The target is a phage tail assembly protein from Burkholderiales.

Target sequence: MIVTLSKPISAHGEETQELDLRDPTAKDVMELGYPYLVVQSDDGQGVELRPKVVARYVVRLAKIPMSSVEQLAIADLSTLQAHVMGFFGQDAATVGA

Starting binder sequence: SNYMEKVFKATLAPGDYIQVRIIQEDGRPEVFAELKVDGIIRRYKFTGFGPIPEEDAKEIAEFLAKFVLKLNGLNVPFELVEQ

The two are predicted to dock like this:
Amino acid sequence: MIVTLSKPISAHGEETQELDLRDPTAKDVMELGYPYLVVQSDDGQGVELRPKVVARYVVRLAKIPMSSVEQLAIADLSTLQAHVMGFFGQDAATVGA
Amino acid sequence: SNYMEKVFKATLAPGDYIQVRIIQEDGRPEVFAELKVDGIIRRYKFTGFGPIPEEDAKEIAEFLAKFVLKLNGLNVPFELVEQ
């Protein structure tokens, strides 16, 4: 999955404005945890994103160092949080039910 | 600007929909999803987003809608349309 950044970042000594995210594996989830928490509320369910965990997913899935992730514009991090979330939800019965 | 509100909706079947609303004031987004299936409405509030550019709002909504559908055991194609 290709994600286009609003600003270039430096990764592996080269400038890039695109990240290629592979799908996460079971090993990734076991090592990193989920990038969100589900919280019950009176008006429905809350989904709290975990930016530190999302950053670790970006490192692993895009194969860039954390020092490159730290260069991201905050708006680009928001976009990446949504993309990473898009890989999840599949096991709702075991997490939220 | 300092205020944005965007609403995106996809019809899943007659009477069934997924909707994502993004409200942002001063770079502080509030993101909501609403899923209606078989007469039951489920609501979600997403927290922990940083600022959302207006041009990225639809893309963000698409991935969050995908997450909500999966969370409810639905893996169906959908097309969000801005209100």

Every structure and binding outcome here comes from prediction, and none from measurement.

The first candidate is E59→Q, predicted to be a roughly neutral change. On the binder's first helix, E59 rests against target H83 and hydrogen bonds to it. Glutamine keeps the contact but gives up the bond, which suggests that this bond contributes little. The starting binder remains the best design so far.

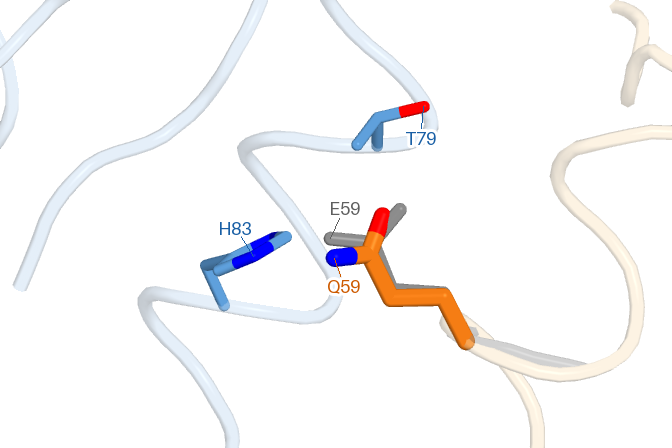
Binder edit E59→Q beside target T79 and H83, with the old side chain in gray, the new one in orange and target residues in blue. These views use one predicted model apiece and draw its polar contacts as dashes; a bond that most other predictions lack is treated as absent in the text.

In the T47→Y + G50→R variant, the predicted interaction with the target is weakened. Binder position 47, on the fourth strand, keeps its backbone hydrogen bonds to target V47 and L49, and the tyrosine adds contacts with target G46 and E48. In the following loop, binder R50 retains the backbone bond to target S78 and reaches target I74. However, binder F49 loses touch with target Q81. The larger side chains may unsettle the loop, though neither edit can be blamed alone.

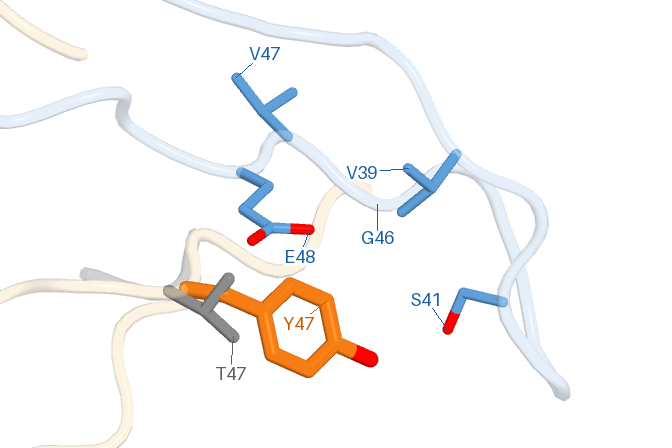
Binder edit T47→Y with target V39, S41, G46, V47 and E48.

With F49→P + E59→Q in place, predicted binding falls sharply. The model no longer places the binder with any confidence. Binder F49 normally sits among target L49, S78, Q81 and A82, and proline both removes its aromatic ring and restricts the loop backbone. Since E59→Q alone makes little difference, the proline is the likely cause.

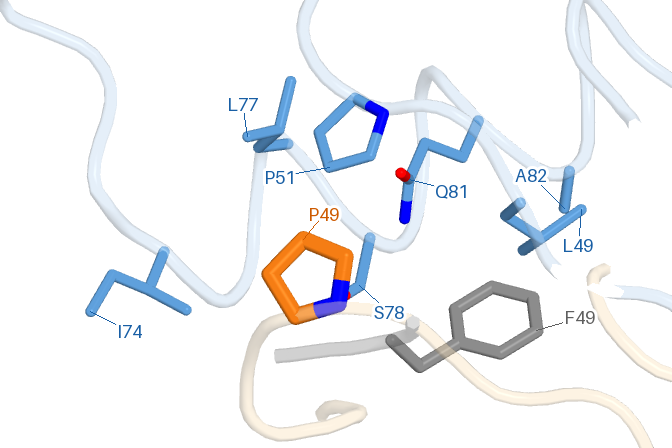
Binder edit F49→P among target residues including L49, S78, Q81 and A82.

The candidate P51→L + K70→F is predicted to be a worse binder. In the binder loop, leucine keeps the backbone bond to target S78 but lies against target A75 instead of I74. On the binder helix, phenylalanine touches target F88 and G89 but cannot make the lysine's hydrogen bond to the backbone of target G86. Binder F49 also loses target Q81, and binder F67 loses target G89. Either edit could be responsible.

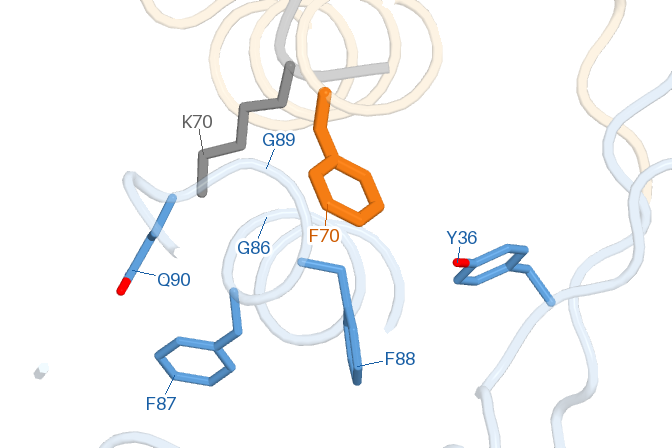
Binder edit K70→F near target Y36 and the stretch from G86 to Q90.

In the F67→V variant, the modelled interaction is greatly weakened. Binder F67 extends from the helix into a largely hydrophobic patch formed by target Y36, V47, M85, F88 and G89. With valine there, no reliable bound arrangement emerges. Valine is hydrophobic too, but it is probably too short to fill this space, and its branched side chain is less suited to a helix.

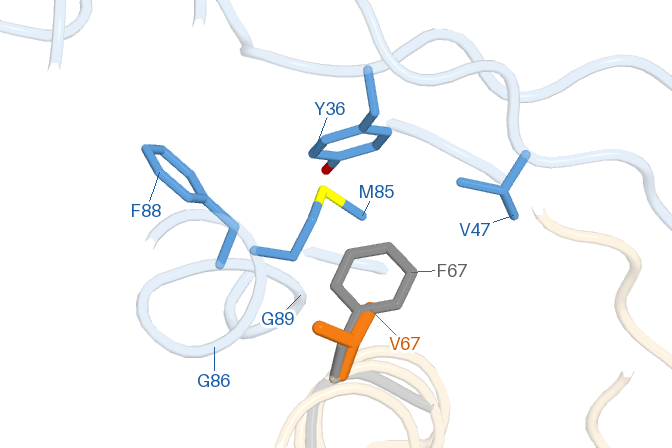
Binder edit F67→V, laid onto the earlier design's pose, with target Y36, V47, M85, F88 and G89.

With L64→G in place, expected binding drops steeply. Binder L64 only grazes target M85, yet without it the complex cannot be modelled confidently. So light a contact does not explain the loss. The leucine may support the binder's own fold, which a flexible glycine at this point in the helix could loosen.

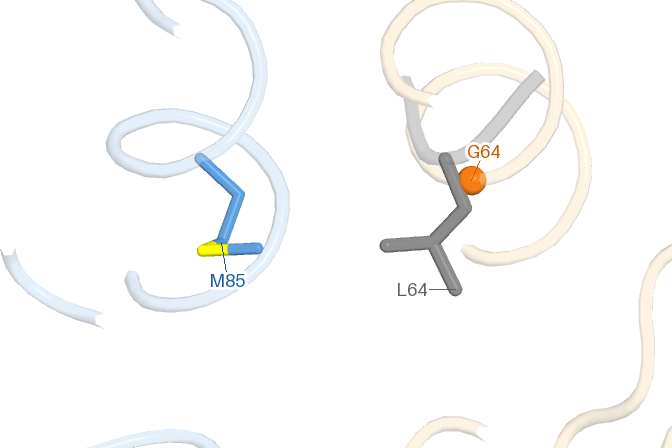
Binder edit L64→G next to target M85.

For I52→H + K70→S, the prediction is a far worse binder. Binder I52, in the loop, makes only slight contact with target S78, while binder K70 bonds to the backbone of target G86 and leans on target G89. The candidate has no dependable docked structure. Histidine may disturb the loop's packing, and serine is probably too short to replace lysine, but these effects cannot be separated.

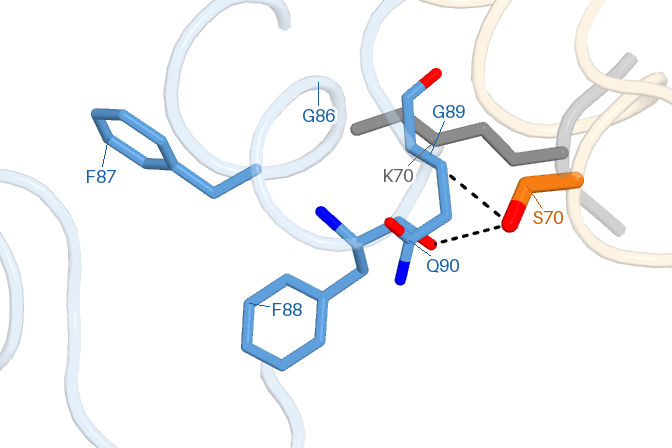
Binder edit K70→S facing target G86, F87, F88, G89 and Q90.

In the E59→N variant, the predicted interaction is preserved. The shorter asparagine loses the hydrogen bond to target H83 and only brushes target T79 and H83. Together with the glutamine result, this suggests that binder position 59 needs neither its negative charge nor that bond. The starting binder is still the best design so far.

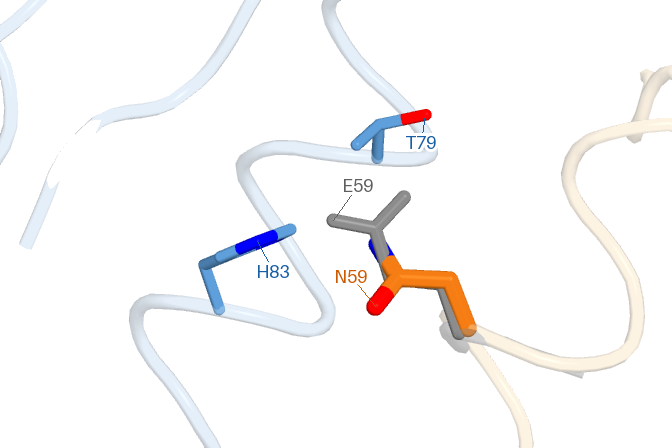
Binder edit E59→N beside target T79 and H83.

With F63→G in place, predicted binding rises substantially. On the binder helix, F63 lies against target M1, A82 and H83, whereas glycine hardly meets target A82, M85 and G86. New contacts appear elsewhere: binder F46 reaches target L49, and binder L64 settles against target M85. The ring may have been propping the two surfaces apart, so that removing it lets its neighbours fit more closely. This candidate becomes the best design so far, and G63 is carried forward.

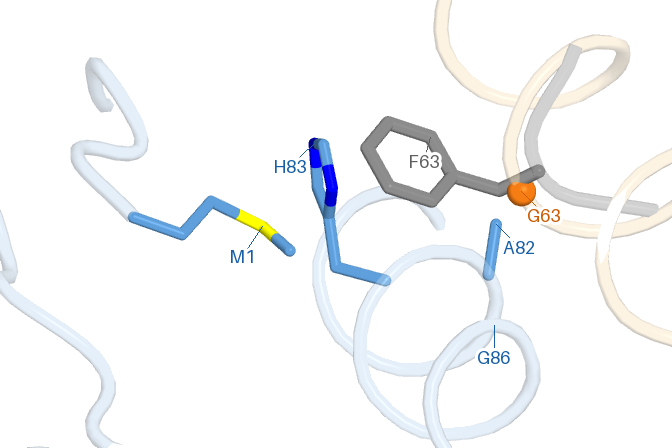
Binder edit F63→G opposite target M1, A82, H83 and G86.

Next is P53→L, predicted to give a better binder. Both residues contact target A75 from the loop just before the binder helix. With leucine, binder D56 also recovers a hydrogen bond to target T79 that is present in the starting complex. Releasing the proline's backbone constraint may help the start of the helix sit against the target. L53 joins G63 in the best design so far.

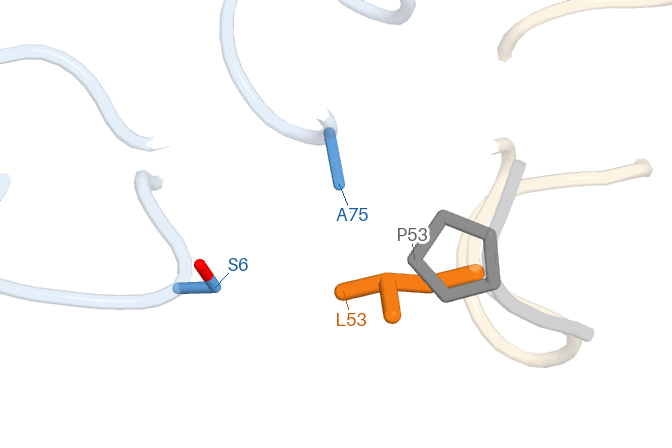
Binder edit P53→L near target S6 and A75.

In the K66→Q variant, the computed interaction is essentially unchanged. Binder K66, on the helix, only skims target G86, and glutamine makes fuller contact with it. Neither this closer fit nor the loss of the positive charge seems to matter much, and the edit is not kept.

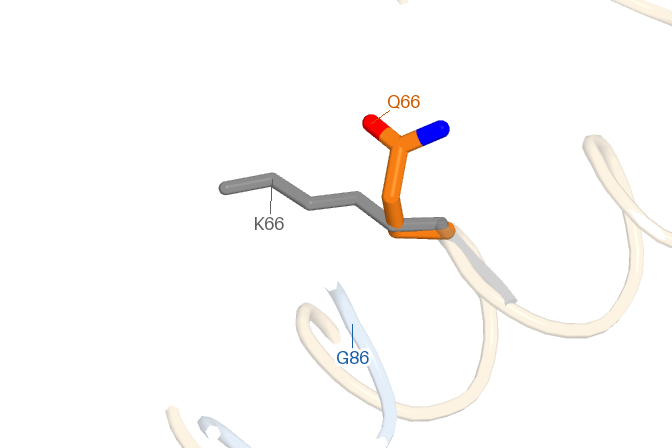
Binder edit K66→Q beside target G86.

With F49→Y + D56→E in place, predicted binding falls a long way. Binder Y49 still touches target L49, S78 and Q81 and adds a hydrogen bond to the backbone of target A82. Binder E56 no longer sits close to the like-charged target D76, but it loses the aspartate's bond to target T79. Also gone are the contact of binder F46 with target L49 and the backbone bond from binder G48 to target Q81. Accommodating the hydroxyl may shift the loop, or glutamate may be too long for its site; the pair leaves this open.

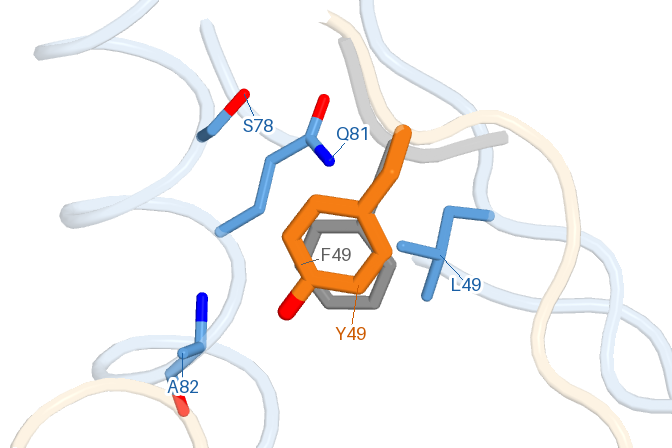
Binder edit F49→Y among target L49, S78, Q81 and A82.

The single edit K70→Y gives a worse binder in the prediction. Tyrosine lies against target F88 and G89 but lacks the lysine's bond to the backbone of target G86. Binder K66 gains contact with target G89, and binder N75 bonds to the backbone of target A92. Meanwhile, binder F46, F49 and L64 lose their respective contacts with target L49, Q81 and M85. The gains at the edge of the site appear to come at the expense of more valuable central packing.

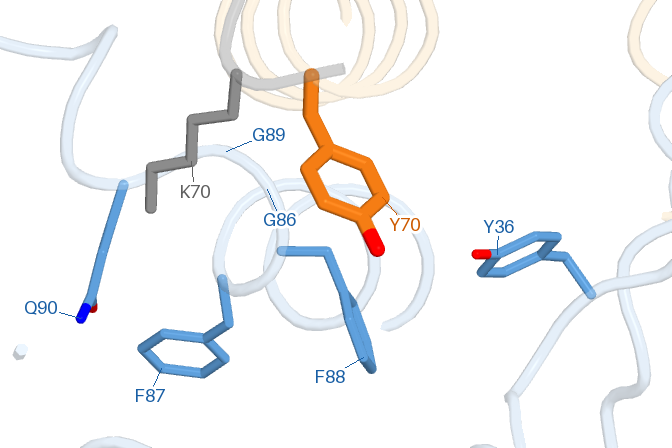
Binder edit K70→Y near target Y36 and the stretch from G86 to Q90.

In the T47→R + F67→Y variant, the modelled interaction holds about steady. Binder R47 keeps the backbone pairing with target V47 and L49, which does not directly involve its side chain. Binder Y67 stays against target Y36, M85, F88 and G89, though it loses target V47. Both edits seem tolerated, unless their effects cancel, and the best design so far is unchanged.

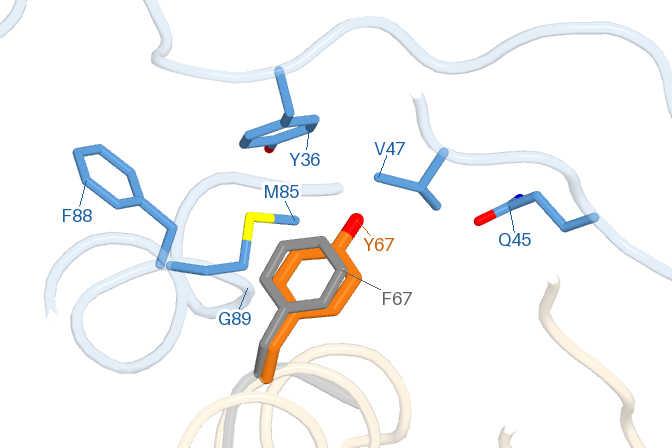
Binder edit F67→Y with target Y36, Q45, V47, M85, F88 and G89.

With G63→S in place, expected binding falls. Serine touches target A82 and hydrogen bonds to target H83, so it makes more direct contact than glycine does. Yet binder E59 loses contact with target T79, as does binder L64 with target M85. Even a small side chain here seems to hold the binder helix away from the target, in keeping with the gain from removing phenylalanine.

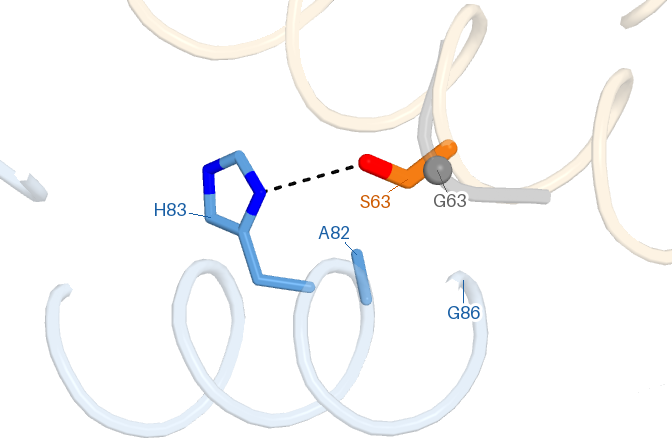
Binder edit G63→S opposite target A82, H83 and G86.

The candidate F67→R is predicted to be a much worse binder. The ring that binder F67 sets against target Y36, V47, M85, F88 and G89 is gone, and the model finds no convincing placement. Arginine has the length that valine lacks, but its charge is probably costly to bury in this patch. The two results point to a need for a large, uncharged side chain.

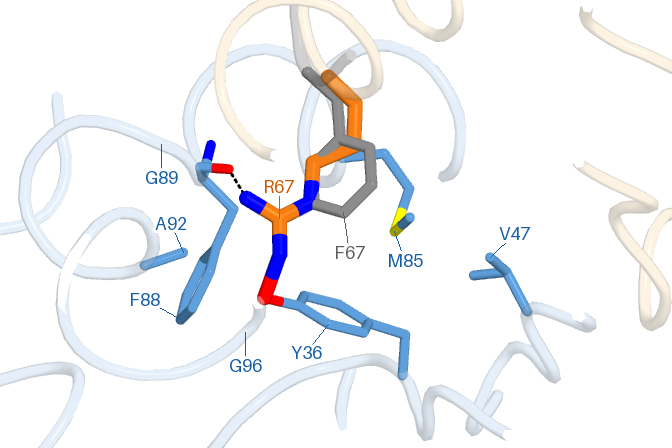
Binder edit F67→R among target residues including Y36, V47, M85, F88 and G89.

In the G63→H + K70→L variant, the predicted interaction is severely weakened. Binder H63 meets target M1, A82 and H83, as phenylalanine does at this position, and adds a hydrogen bond to target H83. Binder L70 touches target G89 and Q90 but cannot bond to target G86, and binder E59 loses target T79. Both renewed bulk at 63 and loss of the lysine fit earlier declines, although their shares in this one are unknown.

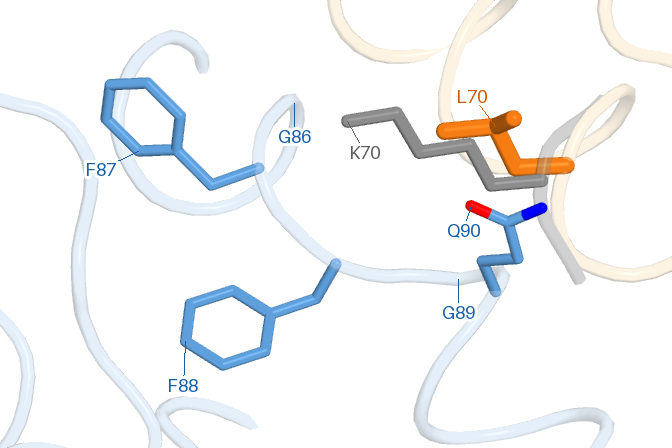
Binder edit K70→L facing target G86, F87, F88, G89 and Q90.

With D56→N + F67→Y in place, predicted binding rises. Binder D56 hydrogen bonds to target T79 but lies near the negatively charged target D76. Asparagine keeps the bond and removes the charge, plausibly easing repulsion. Binder Y67 contacts target Y36, M85, F88 and G89 while giving up V47, and binder L71 regains a backbone hydrogen bond with target G89. The level result for T47→R + F67→Y hints that asparagine matters here, but neither edit is tested alone. Both are kept.

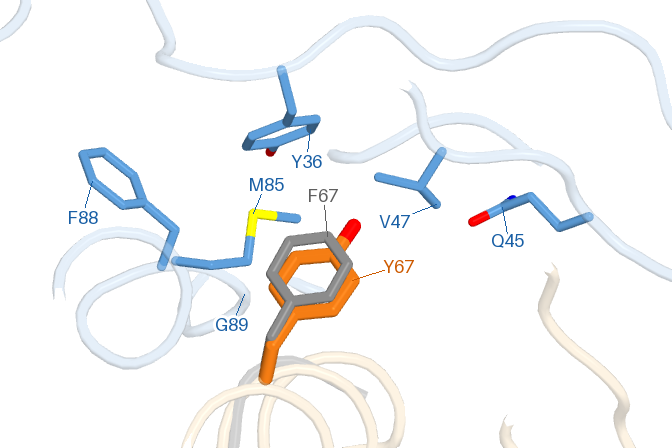
Binder edit F67→Y surrounded by target Y36, Q45, V47, M85, F88 and G89.

This candidate is the best overall. It differs from the start by P53→L + D56→N + F63→G + F67→Y and is predicted to bind far better.

Final binder sequence: SNYMEKVFKATLAPGDYIQVRIIQEDGRPEVFAELKVDGIIRRYKFTGFGPILEENAKEIAEGLAKYVLKLNGLNVPFELVEQ

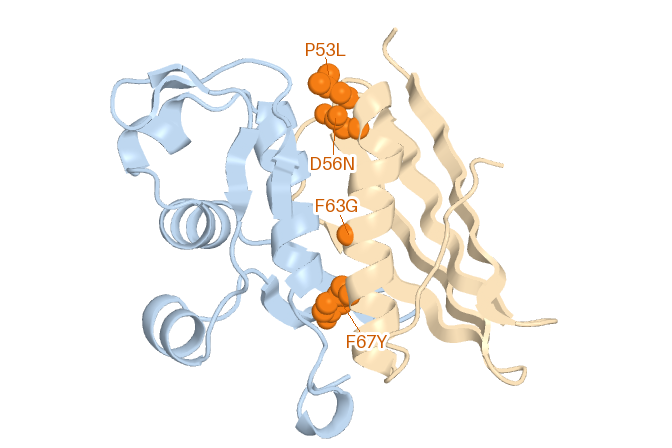
The whole final complex, with the target in pale blue, the binder in pale orange and the side chains that differ from the start as orange spheres.

Against this target, the predictions favor a binder that pairs one strand with the target's strand and lays a helix closely alongside. Binder R43, K45 and T47 supply backbone hydrogen bonds along target Q45, V47 and L49, and the following binder loop bonds to target S78 and Q81. Two aromatic side chains appear to anchor the interface: phenylalanine at binder 49, between target L49 and A82, and phenylalanine or tyrosine at binder 67, against target Y36, M85 and F88.

Around these anchors, the preferred binder residues are leucine at 53, glycine at 63 for a close approach, leucine at 64 against target M85, and lysine at 70 to reach the backbone of target G86. Neutral asparagine at binder 56, near target D76, is favored in combination with binder Y67. Binder positions 59 and 66 tolerate the neutral polar replacements tried.

The predictions argue against proline at binder 49, glycine at 64, valine or arginine at 67, replacing the lysine at 70, and the pair F49→Y + D56→E. They also disfavor every side chain tried at binder 63, even those offering a new hydrogen bond, probably because an added contact there costs closer packing elsewhere.